Ranking minibinder variants against SsgA

The target was the sporulation and cell division protein SsgA from Actinomycetes.

Target sequence: MSAPHPLSDPQAASTALDLDARIVLGETEHVDIPVRLGYCADDPFAVALEFLGQASEAGVWLFSRELLWEGLQRPAGLGDVRIWPPCPCHGRSSLRIHLQGGDGSVLLDLPARQVRRWLRREAFVLVPRGHESGLVDWDGELHSLTG

Starting binder: MSPNIHLLPVNEEEVEIVESPGMQAILEEIVRENPGKDIMVKATEDGLRILVMDDNGNIIRERALSKEELRRLQ

Here is the predicted structure of the unmutated complex.
């Protein structure tokens, strides 16, 4: 090992995007908060939305990567997550997400162009759409068991 | 409660207020006036806020209910 080389190589295929988001309180009322979208190839069907700063008590929310992509194009919902695309005719350029939890839920706006770009250029590059289940080599595992 | 009504961040006391007969009457009127729309009920520091959303996620109508108004509905 060469000095002073710490093992700083990326260990997991992952990517993150820090965003300025808005918690929606009404038609024109909001609170600006920082959030982070995360994606890791080890959990290829999910994205993580982490609340940062003053909203950090809301924690991390896991939901479908495909739902996020579909919600950028058309209204979509699965379980406790509903997503609406930008609606320029009503002057909303943001992606809107409703997150329903046990003791809390939130209506949140994210910058849609940044989210779309991040999915296309980073998350889908790590694991392409439709290939999420192809990360497991069942034949290889069976051969090692018989050996 | 109507399947089109969703509670944004609320605690048990706020759920009881939303489920009260007076509040349900208001929500039913709003549902009747906005057929097929999603209704979001949100707690605020000053009371409750009712938001009507269209199919594209836009808030097209809102109504604020103060703590004083909520007490009168009890």
């Amino acid at each position: 090992m060469s000095a002073p080389h710490p093992l700083s190589d990326p260990q997991a295929a992952s990517t993150a995007l820090d965003l300025d988001a808005r918690i929606v309180l009404g038609e024109t009322e909001h609170v600006d908060i920082p959030v982070r979208l995360g994606y890791c190839a080890d959990d290829p069907f999910a994205v993580a939305l982490e609340f940062l700063g003053q909203a950090s008590e809301a924690g991390v929310w896991l939901f479908s990567r495909e739902l996020l992509w579909e919600g950028l194009q058309r209204p979509a919902g699965l379980g406790d997550v509903r997503i609406w695309p930008p609606c320029p005719c009503h002057g909303r350029s943001s992606l809107r997400i409703h997150l329903q939890g046990g003791d809390g839920s939130v209506l949140l706006d994210l910058p849609a162009r940044q989210v779309r770009r991040w999915l296309r250029r980073e998350a889908f590059v790590l694991v392409p759409r439709g290939h999420e289940s192809g990360l497991v080599d069942w034949d290889g595992e069976l051969h090692s068991l018989t050996g | 409660m109507s399947p089109n009504i969703h509670l944004l961040p609320v605690n048990e006391e706020e759920v009881e207020i939303v489920e009260s007969p007076g509040m349900q009457a208001i929500l039913e009127e709003i549902v009747r006036e906005n057929p097929g729309k999603d209704i979001m009920v949100k707690a605020t520091e000053d009371g409750l806020r009712i938001l009507v959303m269209d199919d594209n996620g836009n808030i097209i109508r809102e109504r604020a209910l103060s703590k004083e108004e909520l007490r009168r509905l009890q």

All structures and binding outcomes here were computed, not measured.

The first mutant was N56Y+E62M. The binder's loop residue N56 touched target C87 and hydrogen-bonded through its backbone to target R92, while E62 on strand 4 bonded to the backbone of target E27. The pair came out level with the start in the prediction, so the start remained the incumbent, the best design so far. The pose shifted, with Y56 keeping the old contacts and M62 only grazing target G26.

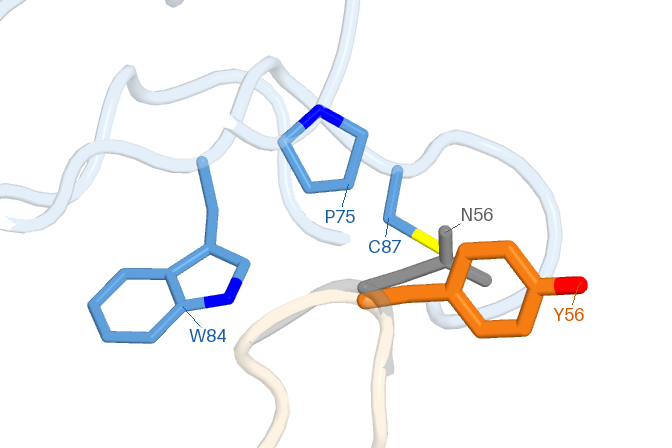
N56Y beside target P75, W84 and C87, with the old side chain gray, the new one orange and target residues blue. Dashes in these pictures mark polar contacts in a single prediction; the text follows the consensus of the predictions, so the two can differ.

Next came M40F+N56Y+G57Y. M40 on strand 2 lay against target H98, N56 met target C87 and R92, and the backbone of loop residue G57 bonded to target R96. This mutant came out far ahead in the prediction and became the incumbent. F40 reached target L107 as well as H98, and Y56 moved onto target P75 and P85, keeping its backbone bond. Y57 also kept its backbone bond, spread across target W84, R96, H98 and L107, and hydrogen-bonded to H98. Elsewhere, binder H6 gained target H98, binder L7 paired backbones with target S105, and binder M53 left target W84. The rings probably covered this partly hydrophobic face more fully, though no single edit can take the credit.

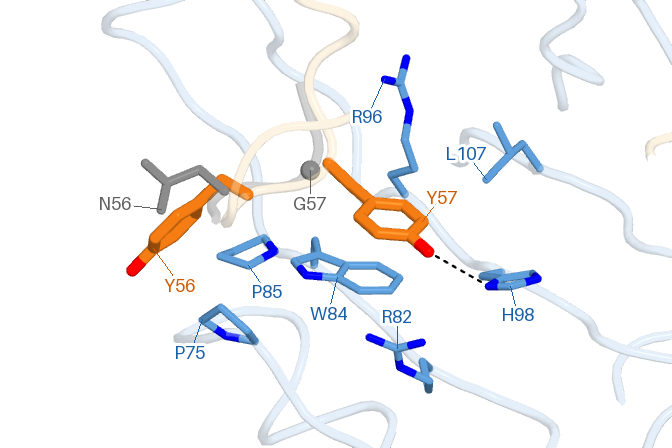
G57Y and N56Y among target P75, R82, W84, P85, R96, H98 and L107.

D38G removed a loop aspartate that formed a salt bridge with target R82. The prediction put it far behind the incumbent. G38 had no stable contact with the target. The lost bridge need not be the cause, since glycine may also have loosened the loop leading into strand 2.

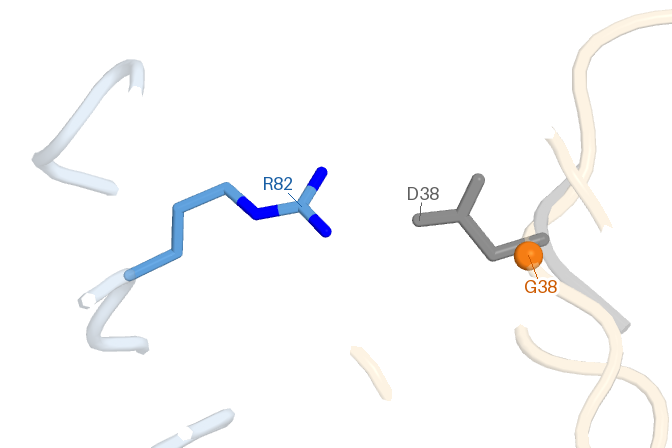
D38G beside target R82.

K42A shortened a strand 2 lysine that rested against target L25. It came out ahead in the prediction and was carried forward. A42 still touched L25, and binder L8 now settled against target L25, S105 and V106, although binder I59 lost target E27. Removing a long, charged side chain plausibly let the hydrophobic surfaces fit more closely.

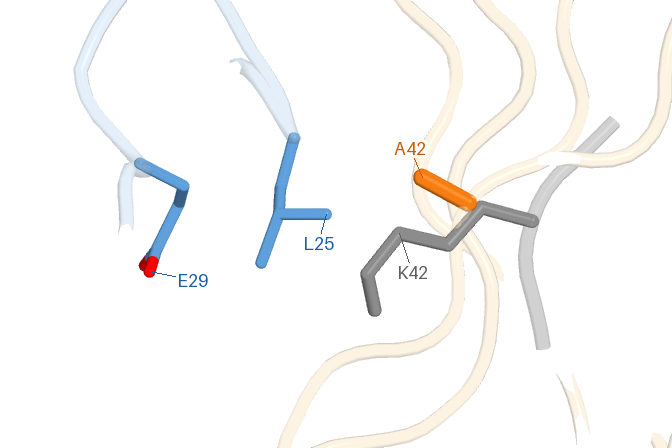
K42A near target L25 and E29.

Y57A+E62H replaced the tyrosine spanning target W84, R96, H98 and L107, along with the glutamate that now touched target G26 and bonded to E27's backbone, close to its like charge. The predicted result was roughly a tie, and the incumbent stayed. A57 retained target W84 and R96, including the backbone bond, while H62 only brushed target E27. Binder M53 picked up target W84 and L107, perhaps compensating for the missing ring.

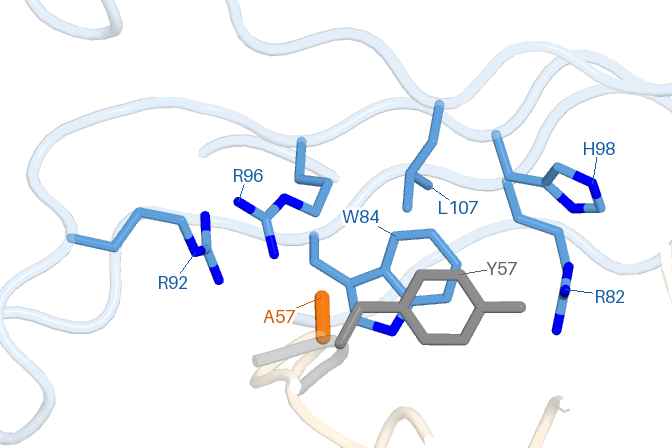
Y57A among target R82, W84, R92, R96, H98 and L107.

R49N+D54E+E62Q changed a strand 3 arginine salt-bridged to target E29, a loop aspartate grazing target H90, and the glutamate beside target G26 and E27. This combination fell behind in the prediction. N49 bonded to the backbone of target L25, Q62 kept the bond to target E27, and E54 made no lasting contact. Binder L8 lost target L25, and binder D55 lost its backbone bond to target W84. Giving up the salt bridge may have contributed, but the edits were not separated.

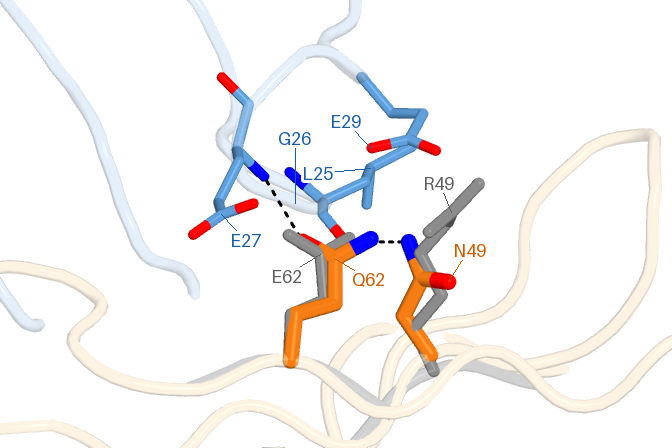
E62Q and R49N near target L25, G26, E27 and E29.

F40D put an acid in place of the ring lying against target H98 and L107. It came out behind the incumbent in the prediction. D40 scarcely reached L107, and binder Y57 lost its hydrogen bond to H98. A short, charged side chain is probably poor cover for this patch, because it is costly to shield from water.

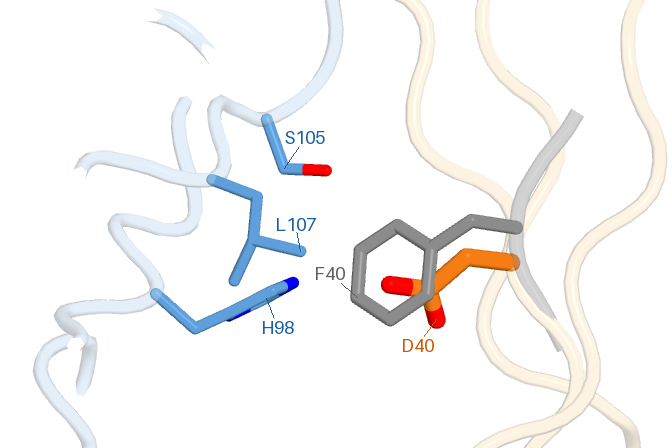
F40D beside target H98, S105 and L107.

L8A+Y57F+N58G altered three loop residues. L8 touched target L25, S105 and V106, Y57 covered the patch around target W84 and H98, and N58 sat against target C87 and H90 while hydrogen-bonding to H90 and R92. In the prediction, the mutant landed far behind. A8 only skimmed target S105. The other loop appeared to slip by a residue, with F57 taking target C87 and the backbone bond to R92, and G58 taking the backbone bond to target R96. Either the slip or the lost side-chain contacts could account for the drop.

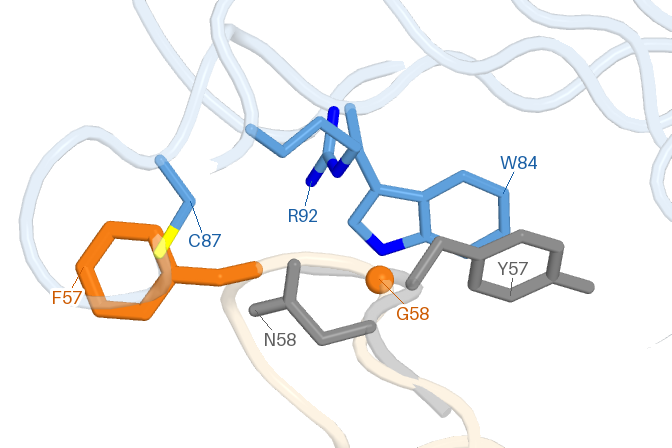
Y57F and N58G near target W84, C87 and R92, with the old binder laid onto the new pose.

A43V+Y57E enlarged a strand 2 alanine at the edge of target L25 and replaced the tyrosine over target W84, R96, H98 and L107. The pair came out far behind in the prediction. V43 had no steady partner, and E57 kept W84 and R96 but lost H98 and L107. A charge may be unwelcome on that patch, or the valine may have crowded its surroundings.

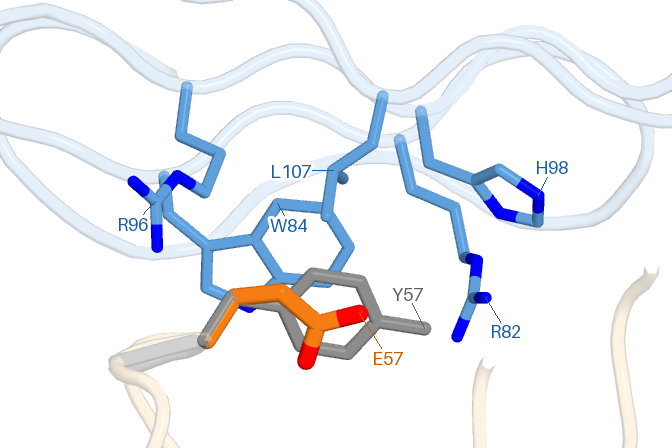
Y57E among target R82, W84, R96, H98 and L107.

A42P+Y57R changed the alanine touching target L25 and the same tyrosine. The prediction placed this mutant far behind the incumbent. P42 still met L25, but binder L8 no longer did. R57 kept target W84, R96 and the hydrogen bond to H98, yet lost L107 and brought a positive charge near target R82. Repulsion is one plausible cause, and another is proline, which lacks the backbone hydrogen used in strand pairing.

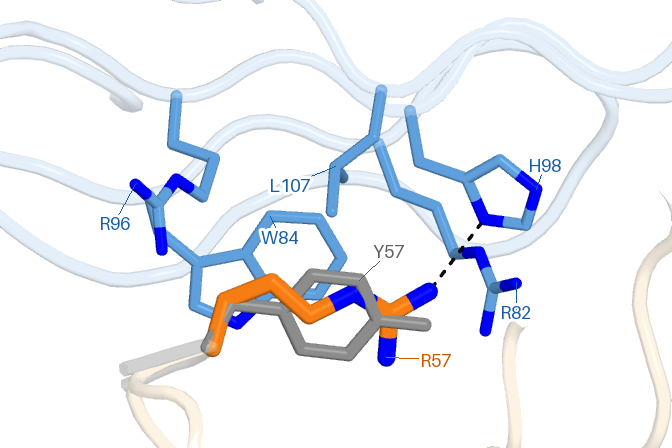
Y57R among target R82, W84, R96, H98 and L107.

N58F exchanged the asparagine that touched target C87 and hydrogen-bonded to target H90 and R92. It finished far behind in the prediction. The binder could not be placed reliably, so there were no new contacts to read. The site likely suits a small polar side chain, whose hydrogen bonds a bulky phenyl ring cannot replace.

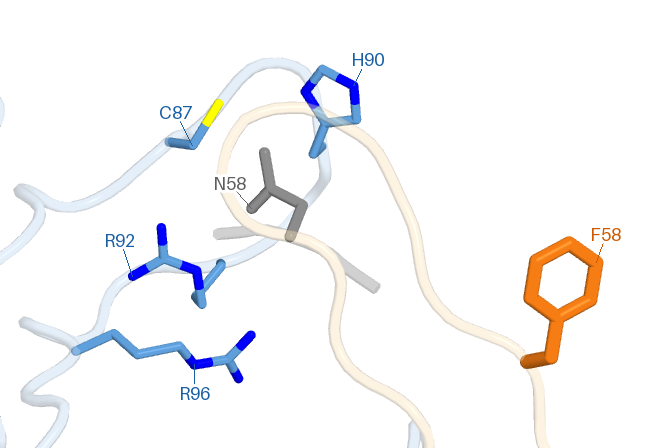
N58F laid onto the earlier design's pose, near target C87, H90, R92 and R96.

L51I+D55T involved a strand 3 leucine against target G26 and a loop aspartate whose backbone bonded to target W84. The mutant drew level in the prediction and was not kept. Both new residues preserved those contacts, which suggests that neither contact depended on the exact side chain.

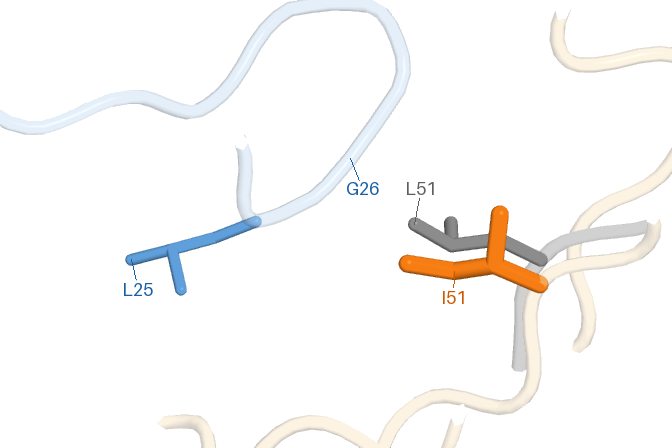
L51I beside target L25 and G26.

D38E lengthened the acid paired with target R82. It came out about even in the prediction, leaving the incumbent in place. E38 held no stable target contact, so the salt bridge was lost here too, at no evident cost. That points to loop flexibility or the loss of negative charge as a likelier explanation for D38G.

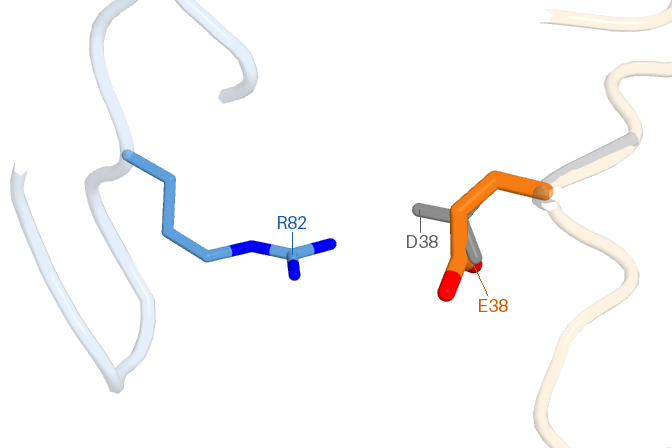
D38E beside target R82.

Y56I replaced the ring resting on target P75 and P85. The prediction showed little difference, and the tyrosine stayed. I56 kept the backbone bond to target R92 and touched target C87, which binder N58 gave up. Asparagine, tyrosine and isoleucine could all make that bond, so the backbone may matter more here than the side chain.

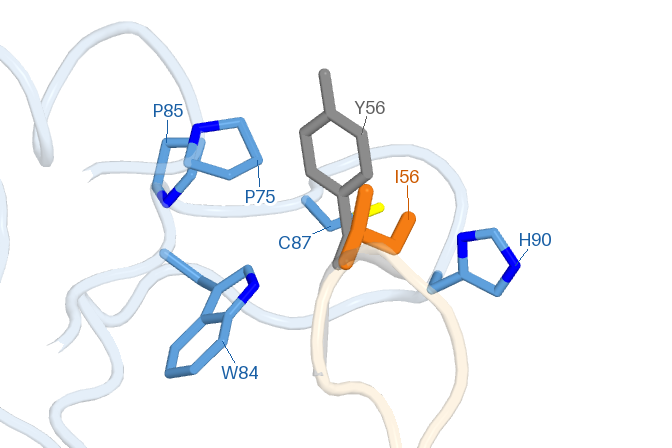
Y56I among target P75, W84, P85, C87 and H90.

D54N+E62L neutralized two binder acids, one grazing target H90 and the other touching target G26 and bonding to E27's backbone. Together they came out far behind in the prediction. N54 still grazed H90, L62 lost the hydrogen bond and hardly reached E27, and binder L8 left target L25. The contacts do not explain so large a drop, since the mutants with methionine or histidine at 62 also lost that bond and stayed level.

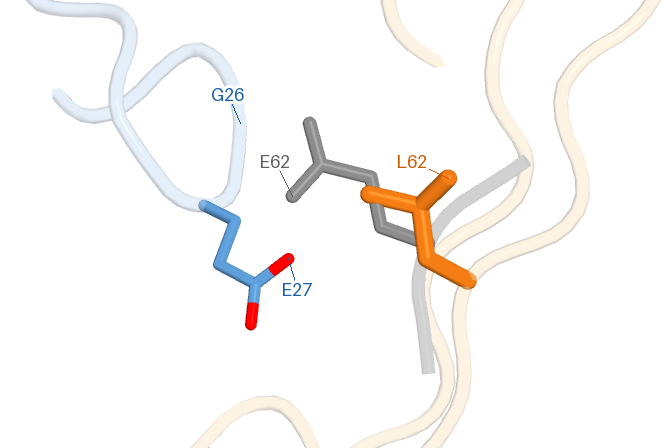
E62L beside target G26 and E27.

E19K+Y57G reversed a helix 1 charge with no steady target partner and removed the ring over target W84, R96, H98 and L107. This mutant ran level in the prediction, and neither edit was retained. G57 kept only the backbone bond to R96, and binder Y56 left target P75 and P85. As with Y57A, binder M53 took up target W84 and L107, again suggesting that it could stand in for the ring.

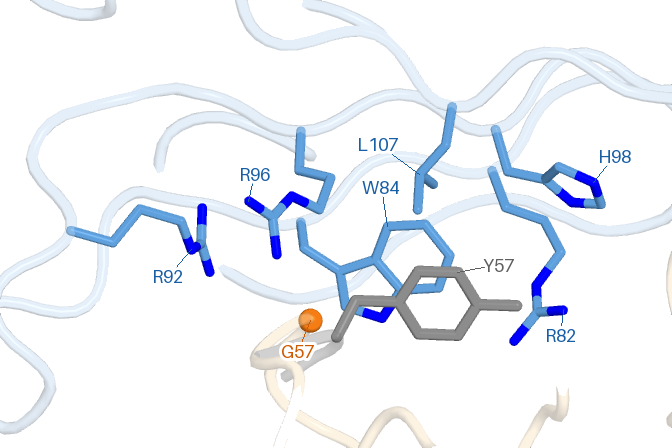
Y57G among target R82, W84, R92, R96, H98 and L107.

V15R+V18I changed two helix 1 valines, neither in lasting contact with the target. The pair came out ahead in the prediction and became the incumbent. R15 hydrogen-bonded to the backbone of target D103, while I18 stayed out of contact. Arginine's reach offers the simplest explanation, though an effect of isoleucine within the binder cannot be excluded.

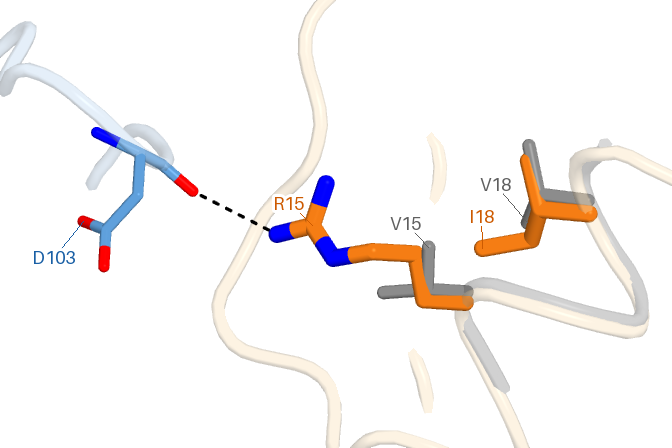
V15R and V18I with target D103.

T44W+D54G+E62L replaced loop residues lightly touching target L25 and H90, respectively, and the glutamate bonded to target E27. It fell far behind in the prediction. No trustworthy pose emerged, so contacts cannot explain the result. Tryptophan's bulk, glycine's flexibility or the loss of both acids could each have contributed.

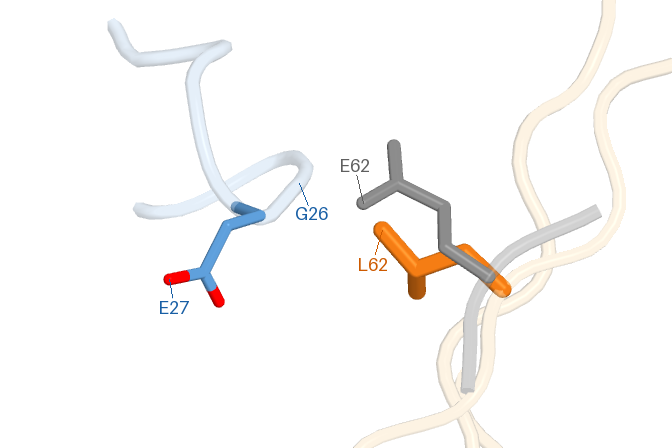
E62L laid onto the earlier design's pose, beside target G26 and E27.

The best design overall carried V15R+V18I+M40F+K42A+N56Y+G57Y. It came out far ahead of the start in the prediction, with a confidently modelled interface.

Final binder: MSPNIHLLPVNEEEREIIESPGMQAILEEIVRENPGKDIFVAATEDGLRILVMDDYYNIIRERALSKEELRRLQ

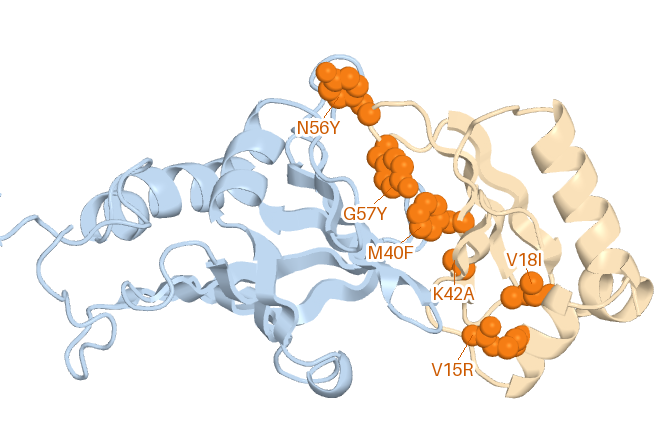
The final complex, with the target pale blue, the binder pale orange and side chains that differ from the start as orange spheres.

The predictions favored hydrophobic cover for two patches on SsgA. Target H98 and L107 suited phenylalanine at binder position 40 better than aspartate. Target L25, S105 and V106 were met by binder L8 once its neighbor at the interface, position 42, was a small alanine. Around these patches, the favored design used polar side chains: binder N58 for target H90 and R92 and, on evidence from combined edits only, binder R49 for target E29 and binder R15 for the backbone of target D103.

The binder loop from 55 to 57 supplied backbone hydrogen bonds to target W84, R92 and R96, and accepted several uncharged side chains. Tyrosine at 57 gave the broadest coverage, but mutants with alanine or glycine there stayed level. Either acid served at binder position 38.

The predictions argued most directly against glycine at 38, aspartate at 40 and phenylalanine at 58. With less certainty about the individual edits, they also disfavored a charge at 57, proline at 42, valine at 43, and changing binder D54 and E62 together.